# Reading a Minibinder Interface Mutation by Mutation

An exposed methionine, on a loop between a helix and the rest of the protein, is the most distinctive feature of this site. It is a flexible, greasy side chain with a glutamate and an arginine just before it, so a binder here must satisfy oil and charge side by side. The target is a glutathione-specific gamma-glutamylcyclotransferase from Alphaproteobacteria, an enzyme that breaks down glutathione. The binder is a 67-residue helical minibinder. All structures here are computer models, and each effect is judged from a structure prediction model's interface score, not from a measurement.

Target sequence: MPPPTSRAMSLTAEMVALCERMVPDPGPRPDLTYLDEAGYLTLAREYVEQNGPGPLWVFAYGSLIWNPGFTSVEHQRGTAHGWHRQFSMKLTRWRGTPEQPGLMLALERGGSCDGILFRLPEESTVEELARALQRETDGHEDIAYVRWINVRPERDRAEIRRALVFWAHPKGFHLPEPPTLNLAAHMLARACGHLGSGAAYLYNTVSKLAEHGIYDRNLWRLQEMVAKEILAMRSPTATK

Starting design: MEREYTEEEVRAFLVELAKIYTDSEGKDPEARDRALQRLIRELPPKYRGFLYRFARRVLGIDLEEID

Co-folded model of the target and the binder:
């Protein structure tokens, strides 16, 4: 049973502030092929062509819900059957470092995932998708994790809508096994990179999902556990 | 105040920012903005980007418009 929409999160903005650090940008990765603006526009055109006639939809299940970086003209809830949301991507940059790695959500096969379908504007689909690609990928190699999936829109349960999704089935970059909730909470409470803390990532994701009436049982439990981790780190020897 | 701040000292500004924002929720937004302005002015400019990022990413506010 999902929690009521008025239920307060255990993880607060004050707790998230305690996890923030001033981490330098490590710069570009030497093992990646970086695209320029023209390259991203070229990729976007390829996906628009694959989409064919009609609107292009993007399925958001994590940070795109609270930080899309692109314009949309419509949104609604949807369910991606055969995919589940999982903290299965280890991060040594962005929201973590090699010394204290973080985690990022991906879609993994199996189960189901409630998220948000965003419709891109028809007159600027290429430009907006290029922005999404640039935001969601670090180098050209990450295109392997951009996929078309089937999503059931909430408002028409008989419809199957094809949507682009980022970081789906991302073998080769991720932990051989997803962390337990205990390990994930430990990591998210301590990780911070040049784009912010793991706690901030979780805070924004859970709160924005809840604003859309989406309550992921594991994420809700996880934000409770991260809050406890942060409070525990304020032992008397660490208290100011 | 142009001295060097420790990371812990700068983080304390983030905590205070979060407190001001959450304590003022549903109340006088002008009093909130004045309190935020005072907090920003106490922090040397070279650390303010850290505050702005946190405000935007966690609180959903643009402190640069208030500063």
């Amino acid at each position: 049973m999902p929690p009521p929409t008025s239920r307060a999160m255990s993880l607060t903005a004050e707790m998230v502030a305690l996890c923030e650090r001033m981490v330098p940008d490590p710069g570009p990765r030497p093992d990646l092929t970086y695209l320029d603006e023209a390259g991203y526009l070229t990729l976007a055109r390829e996906y628009v062509e694959q989409n064919g006639p009609g609107p292009l939809w993007v399925f958001a299940y994590g940070s795109l819900i609270w930080n899309p970086g692109f314009t949309s003209v419509e949104h609604q809830r949807g369910t991606a059957h055969g995919w589940h949301r999982q903290f299965s991507m280890k991060l040594t940059r962005w929201r973590g470092t090699p010394e204290q790695p973080g985690l990022m959500l991906a879609l993994e096969r199996g189960g189901s995932c409630d998220g948000i379908l965003f419709r891109l504007p028809e007159e600027s689909t290429v430009e907006e998708l290029a922005r999404a690609l640039q935001r969601e990928t670090d180098g050209h190699e990450d295109i392997a994790y951009v996929r078309w999936i089937n999503v059931r829109p909430e408002r028409d349960r008989a419809e199957i809508r094809r949507a682009l999704v980022f970081w789906a089935h991302p073998k080769g970059f991720h932990l051989p096994e997803p962390p337990t909730l205990n390990l994930a909470a430990h990591m998210l409470a301590r990780a911070c990179g040049h784009l912010g803390s793991g706690a901030a990532y979780l805070y924004n994701t859970v709160s924005k999902l809840a604003e859309h009436g989406i309550y992921d049982r594991n994420l809700w439990r996880l934000q409770e556990m991260v809050a406890k981790e942060i409070l525990a780190m304020r032992s008397p020897t660490a208290t100011k | 105040m142009e001295r060097e701040y420790t990371e812990e000292e700068v983080r304390a500004f983030l905590v205070e920012l979060a407190k001001i924002y959450t304590d003022s929720e549903g109340k006088d937004p002008e009093a909130r903005d004045r309190a935020l302005q005072r907090l920003i002015r106490e922090l040397p400019p070279k650390y303010r980007g850290f505050l702005y990022r946190f405000a935007r990413r966690v609180l959903g506010i643009d402190l640069e418009e208030i500063d």

The methionine is the target's M22, and its neighbors are E20 and R21. Beside them lies a target helix carrying A13, E14, V16, A17 and L18, and a second helix contributes Y203 and N204. In the starting model, the binder covered this surface with helix 1 (E7, V10, R11, L14, V15, A18, K19) and helix 3 (Y47, F50, R53, F54, R57, V58).

## V15R and F50L

The first mutant combined V15R, in the middle of helix 1, with F50L on helix 3. It was predicted to bind much worse than the starting design. V15 had rested against the target's L18. R15 kept that contact and added a salt bridge with the target's E14, while L50 lost F50's contact with the target's E20. Elsewhere, E7 lost its hydrogen bond to the backbone of M22. The new salt bridge evidently did not compensate, perhaps because arginine is much larger than valine. The starting design stayed in place.

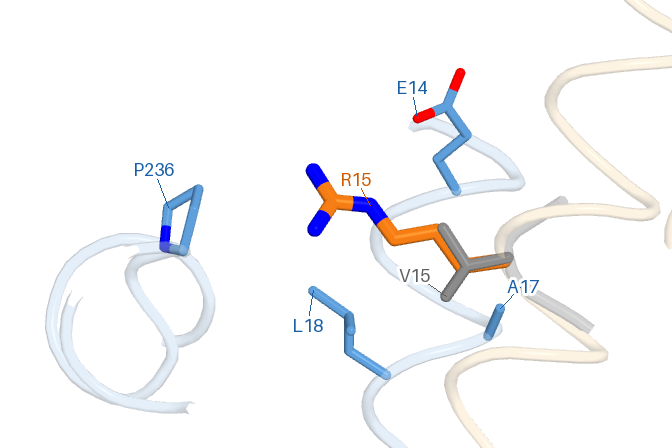
V15R beside the target's E14, A17 and L18, with the old side chain in gray, the new one in orange and the target's residues in blue. Throughout, dashed lines are the polar contacts of just the one model drawn; a bond that most other predictions lack is treated as absent in the text.

## L14Y and F50V

The next mutant carried L14Y on helix 1 and F50V on helix 3. Its predicted binding was weaker than the starting design's. Y14 touched the target's A17 and E20, just as L14 had. V50, however, held no steady contact, whereas F50 had covered E20, R21 and M22. Valine is probably too small to replace the phenyl ring there. E7 gained a salt bridge with the target's R21 but lost its bond to M22's backbone. Neither mutation was kept.

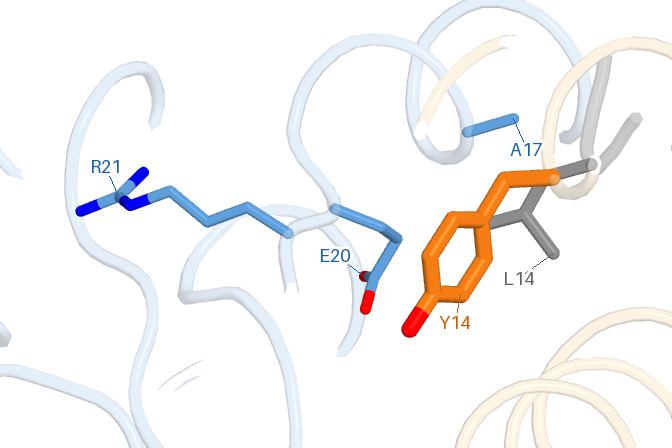
L14Y beside the target's A17, E20 and R21.

## A18M and L59E

This mutant joined A18M, near the end of helix 1, to L59E, at the end of helix 3. It was expected to reduce affinity greatly relative to the starting design. M18 still met the target's A13 and E14, as alanine had, and E59 formed a hydrogen bond with the target's Y203. The one listed loss was V58's contact with V16. These contacts do not explain so large a drop, though the extra bulk at position 18 may have been hard to fit. The starting design was retained.

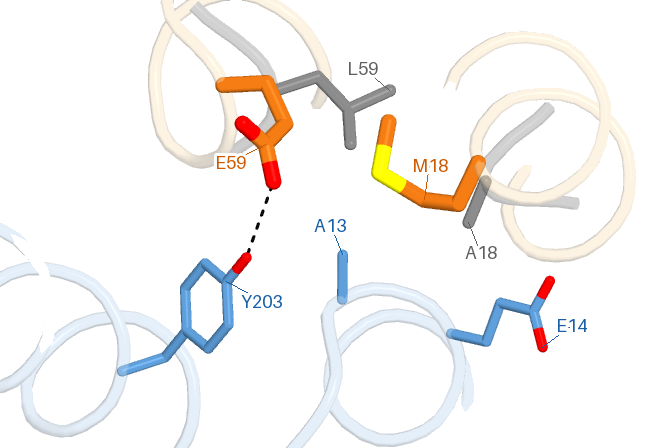
A18M and L59E beside the target's A13, E14 and Y203.

## E7Q and E25Q

Here E7Q, near the start of helix 1, was paired with E25Q, in a loop away from the target. The mutant was predicted to bind better than the starting design. Q7 kept everything E7 had done: it lay against the target's R21 and M22, and its side chain hydrogen-bonded to the backbone of M22. Residue 25 made no steady contact before or after. The contacts therefore do not account for the gain; one inference is that a neutral amide is easier to bury than a charged carboxylate. Both mutations were carried forward, and their shares cannot be separated.

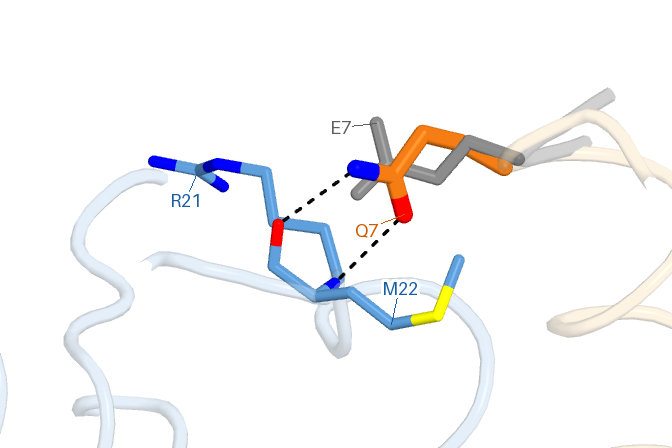
E7Q beside the target's R21 and M22.

## Q7E and L14F

This mutant returned position 7 to glutamate (Q7E) and added L14F, one helical stretch further along. Predicted binding was much weaker than for the best design so far. E7 now made only marginal contact with R21 and M22 and lost the hydrogen bond. F14 gained contact with the target's A17 while keeping E20, but R11 lost its hydrogen bond to E20's backbone, and F50 drew away from E20 and R21. The larger ring at position 14 may have disturbed its neighbors, though the two mutations were not separated. Q7 and L14 remained.

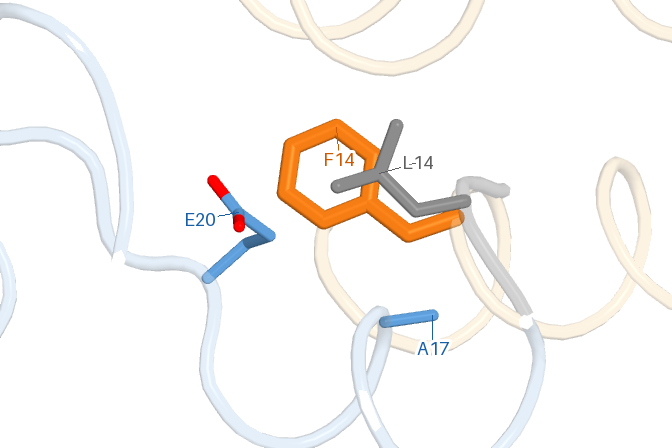
L14F beside the target's A17 and E20.

## V15H and F54L

V15H on helix 1 came together with F54L on helix 3. The mutant was predicted to bind far less well than the best design so far. V15 had touched the target's A17 and L18, and F54 had filled the space by V16, A17 and E20. The model could not place the mutant reliably, so its new contacts cannot be read. A plausible reason is that leucine lacks the broad ring of F54. Both changes were dropped.

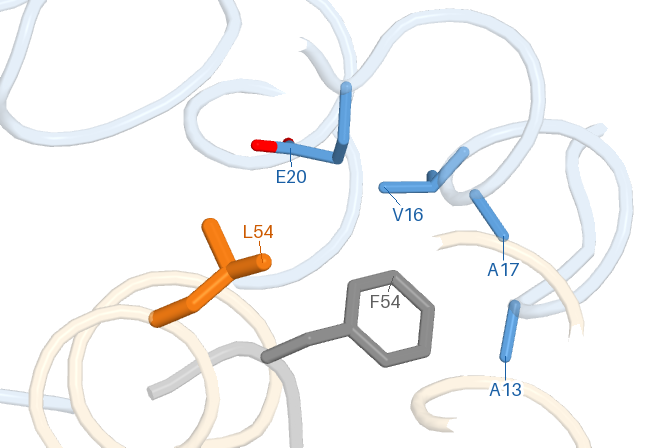
F54L beside the target's A13, V16, A17 and E20.

## Q7M and V15M

Two methionines were introduced on helix 1, Q7M and V15M. Affinity was expected to fall sharply compared with the best design so far. M7 still lay against R21 and M22 but lost the hydrogen bond to M22's backbone, which its nonpolar side chain could not be expected to supply. M15 kept L18 and lost A17, and V10 lost M22. The best design so far was unchanged.

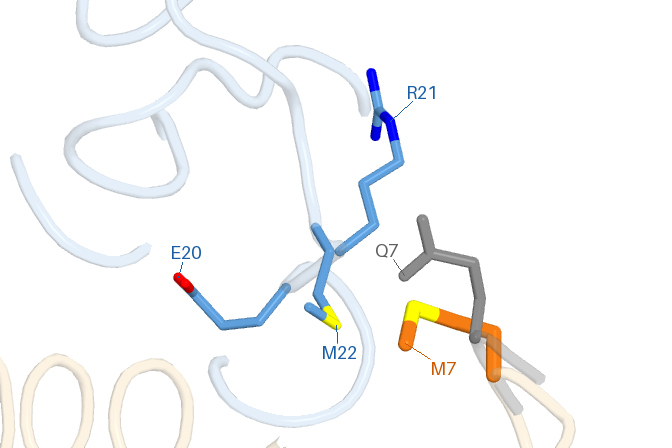
Q7M beside the target's E20, R21 and M22.

## F54Q and V58M

Both mutations in this mutant, F54Q and V58M, were on helix 3. It was predicted to bind worse than the best design so far. Q54 lost all steady contact with the target. M58 gave up A13 and Y203 but reached A17 and E20, and its backbone bonded to N204. The whole binder shifted, costing R11 its bond to L18's backbone and Y47 its contact with M22. Polar glutamine is probably a poor substitute for phenylalanine in this largely greasy pocket. Neither mutation was adopted.

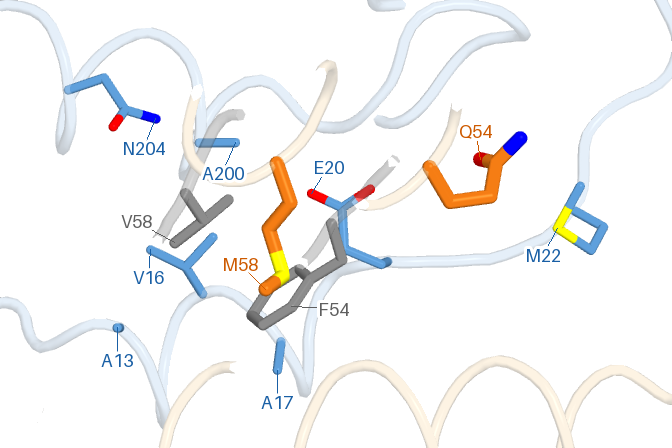
F54Q and V58M beside the target's A13, V16, A17, E20, M22, A200 and N204.

## F50L and L59F

F50L returned, this time with L59F at the end of helix 3. Predicted binding was weaker than that of the best design so far. L50 held R21 and M22 but again lost E20, consistent with leucine's smaller reach. F59 made firmer contact with the target's A13 than L59 had, while V58 lost V16 and V15 lost A17. F50 and L59 were kept.

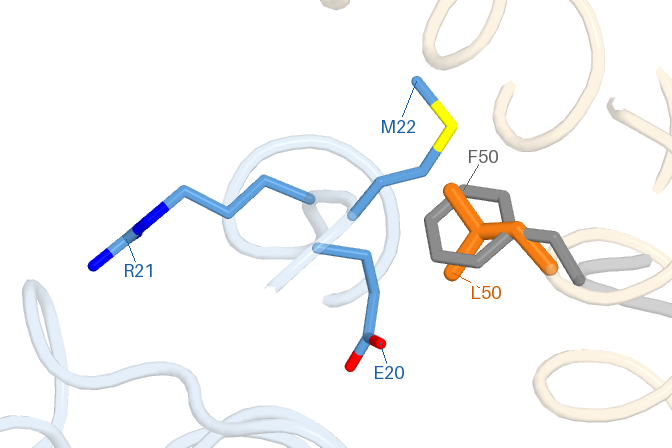
F50L beside the target's E20, R21 and M22.

## R11Y and F54H

This mutant replaced a central arginine of helix 1 (R11Y) and the phenylalanine at position 54 (F54H). It was predicted to bind much worse than the best design so far. R11 had touched the target's A17 and L18, and its side chain had hydrogen-bonded to the backbones of L18 and E20. No reliable placement emerged for the mutant. Tyrosine probably cannot replace arginine's multiple hydrogen bonds. The earlier residues stayed.

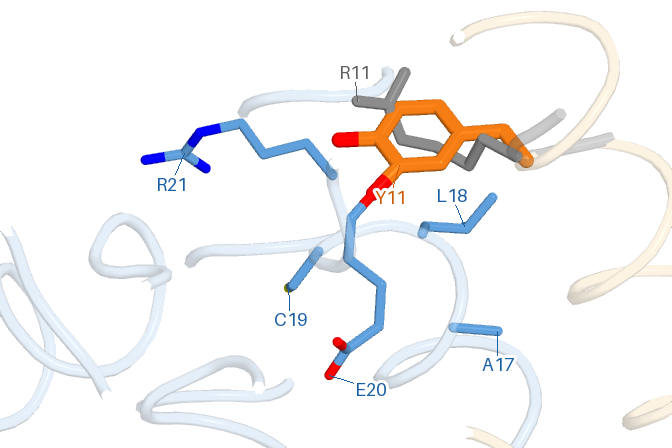
R11Y beside the target's A17, L18, C19, E20 and R21.

## Q7N, V10K, Y47W and F54M

Four mutations were combined: Q7N and V10K on helix 1, Y47W and F54M on helix 3. The combination was expected to reduce affinity greatly against the best design so far. Q7, V10 and Y47 had all gathered around M22, with F54 alongside. The mutant's position was too uncertain to interpret. Putting a charged lysine where valine met methionine is one likely problem, but no single change can be blamed. None was carried forward.

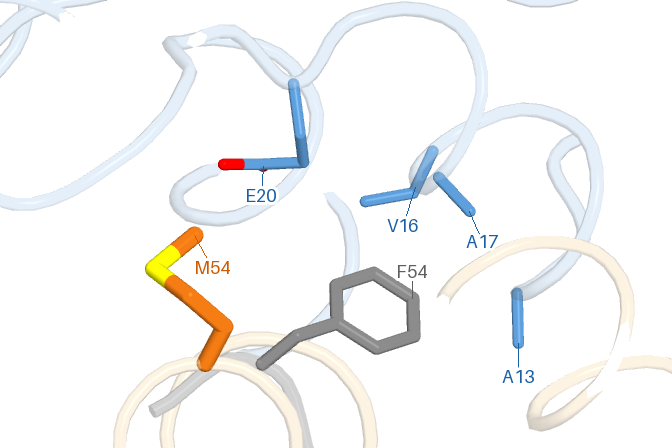
F54M beside the target's A13, V16, A17 and E20.

## A12G, Y21W, R53D and D67N

This mutant changed A12G and Y21W on helix 1, R53D on helix 3 and D67N at the chain's end. It was predicted to bind better than the best design so far. Only position 53 had touched the target: R53 had hydrogen-bonded to the backbone of H194, and D53 made no steady contact. Meanwhile R57 lost a bond to L195's backbone and gained a salt bridge with E20. That pairing of opposite charges may have offset the losses, but the gain belongs to the four together. All four were carried forward.

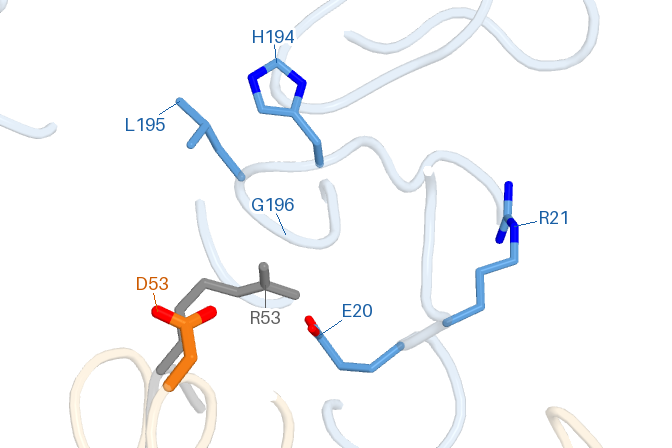
R53D beside the target's E20, R21, H194, L195 and G196.

## V10M and A18L

V10M and A18L placed larger greasy side chains on helix 1. The mutant was predicted to bind far worse than the best design so far. M10 kept M22 and gained R21, but L18 lost the target's E14. The binder shifted, V15 lost both A17 and the target's L18, and R11 lost its bond to the latter's backbone. The added bulk at position 18 may have pushed the helix out of place. Both mutations were discarded.

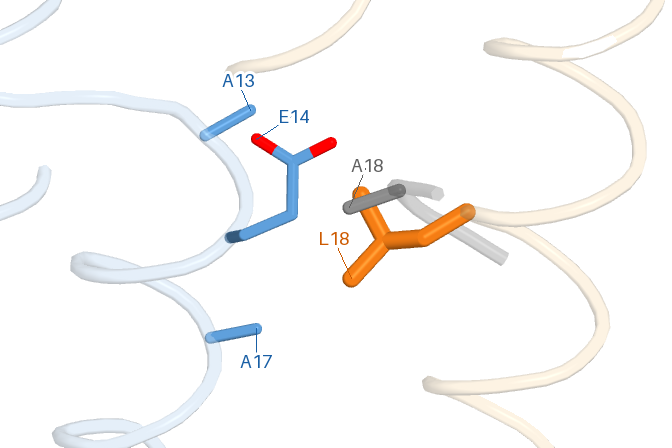
A18L beside the target's A13, E14 and A17.

## Q7L, L14Y, A18I and R57M

Three mutations on helix 1, Q7L, L14Y and A18I, accompanied R57M on helix 3. Predicted binding was much weaker than for the best design so far. The model gave no dependable position, so only the old contacts can be discussed. R57 had formed a salt bridge with E20, and uncharged methionine cannot do so. With four changes at once, this is only a partial explanation. The best design so far stood.

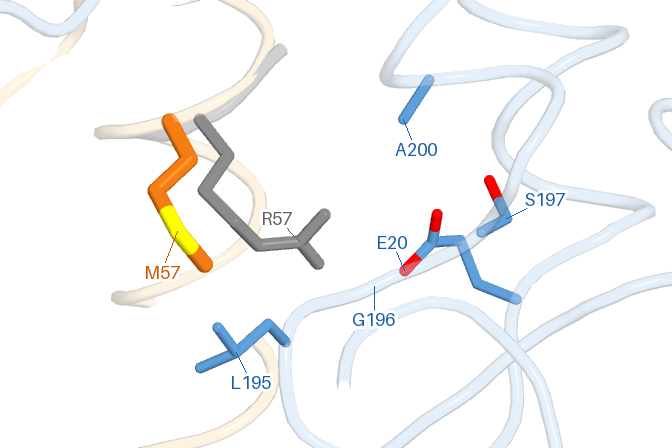
R57M, laid onto the earlier design's pose, beside the target's E20, L195, G196, S197 and A200.

## R11W and R57H

Both interface arginines were replaced, by R11W on helix 1 and R57H on helix 3. The mutant was expected to bind much less tightly than the best design so far. R11 had bonded to the backbones of L18 and E20, and R57 had paired with E20's charge. The replacements had no trustworthy placement. Losing arginine's hydrogen-bonding capacity at position 11 probably hurt. Both arginines were retained.

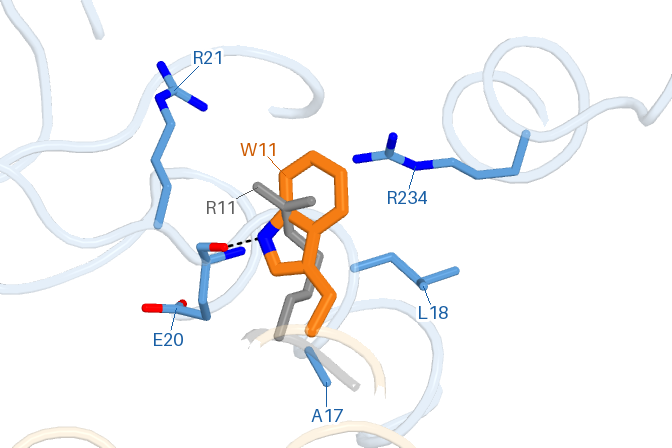
R11W beside the target's A17, L18, E20, R21 and R234.

## L14M, K19R, R57N and V58T

This mutant held L14M and K19R on helix 1, with R57N and V58T on helix 3. It was predicted to bind worse than the best design so far. M14 and T58 preserved the contacts of L14 and V58, and R19 added a salt bridge with the target's E14. N57 kept its backbone bond to N204 but lost the salt bridge with E20, as expected for a neutral side chain. F50 also lost E20 and R21. None of the four was kept.

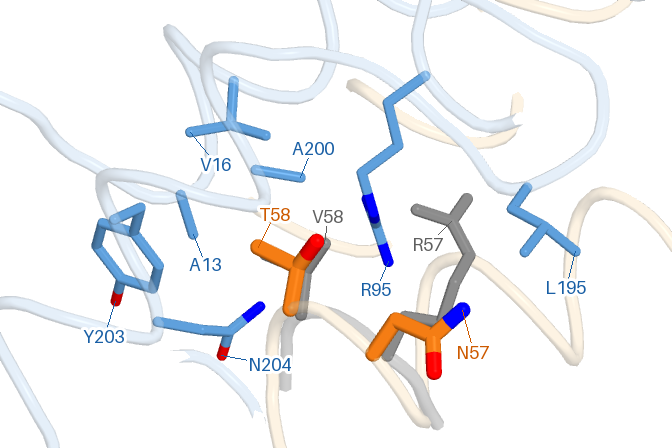
R57N and V58T beside the target's A13, V16, R95, L195, A200, Y203 and N204.

## R11K, L14E, V15I and A18G

All four mutations, R11K, L14E, V15I and A18G, fell on helix 1. The mutant was predicted to bind much worse than the best design so far. L14 had touched the target's E20, so a glutamate there probably set like charges against each other. The mutant could not be positioned with confidence, and the separate effects remain unknown. The best design so far was left unchanged.

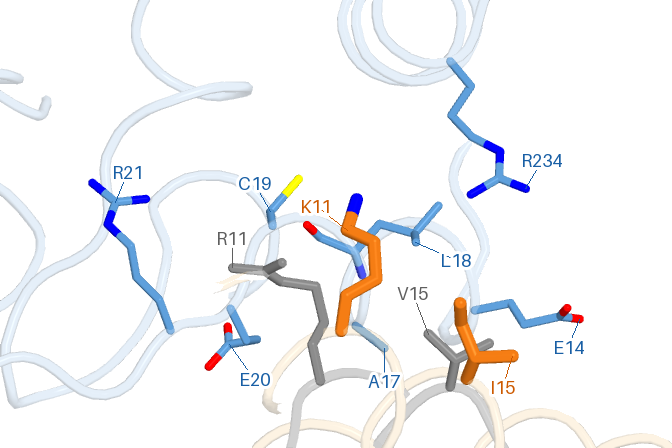
R11K and V15I, laid onto the earlier design's pose, beside the target's E14, A17, L18, C19, E20, R21 and R234.

## The Overall Best Design

The overall best was the mutant that added A12G, Y21W, R53D and D67N to E7Q and E25Q. It was predicted to bind better than the starting design.

Final design: MEREYTQEEVRGFLVELAKIWTDSQGKDPEARDRALQRLIRELPPKYRGFLYDFARRVLGIDLEEIN

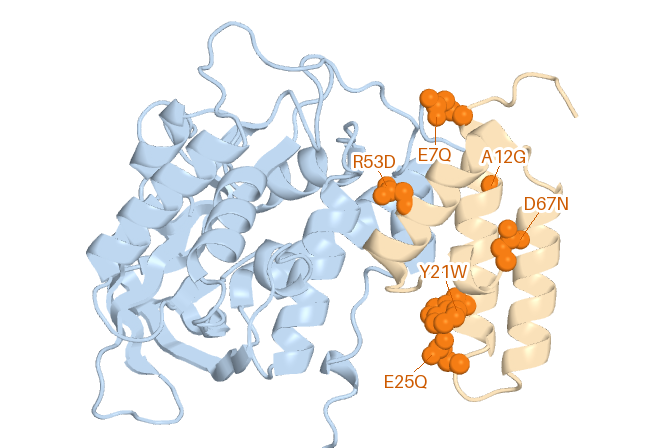
The whole final complex, with the target in pale blue, the binder in pale orange and the side chains that differ from the start as orange spheres.

## What This Target Wants from a Binder

The predictions favor a greasy core with a few well-placed polar groups. Around M22, they favor glutamine at position 7, valine at 10, tyrosine at 47 and phenylalanine at 50. Phenylalanine at 54 suits the surface formed by V16, A17 and E20; leucine, glutamine, histidine and methionine all appeared in weaker mutants.

Against the target's first helix, the predictions favor leucine at 14, valine at 15 and small alanine at 18. Larger residues at 15 and 18 always came with losses, as did glycine at 18. Valine at 58 is also favored. Arginine at 11 serves the backbones of L18 and E20, and even lysine there came with a loss. Arginine at 57 pairs with E20, while position 53 tolerated aspartate in a better combination.

What to avoid, then, is shrinking the phenylalanines, crowding helix 1, placing negative charge near E20, or trading either interface arginine for a new contact elsewhere. Added salt bridges did not rescue otherwise weaker mutants. Every mutant combined several mutations, so these remain patterns to test singly, not proven rules.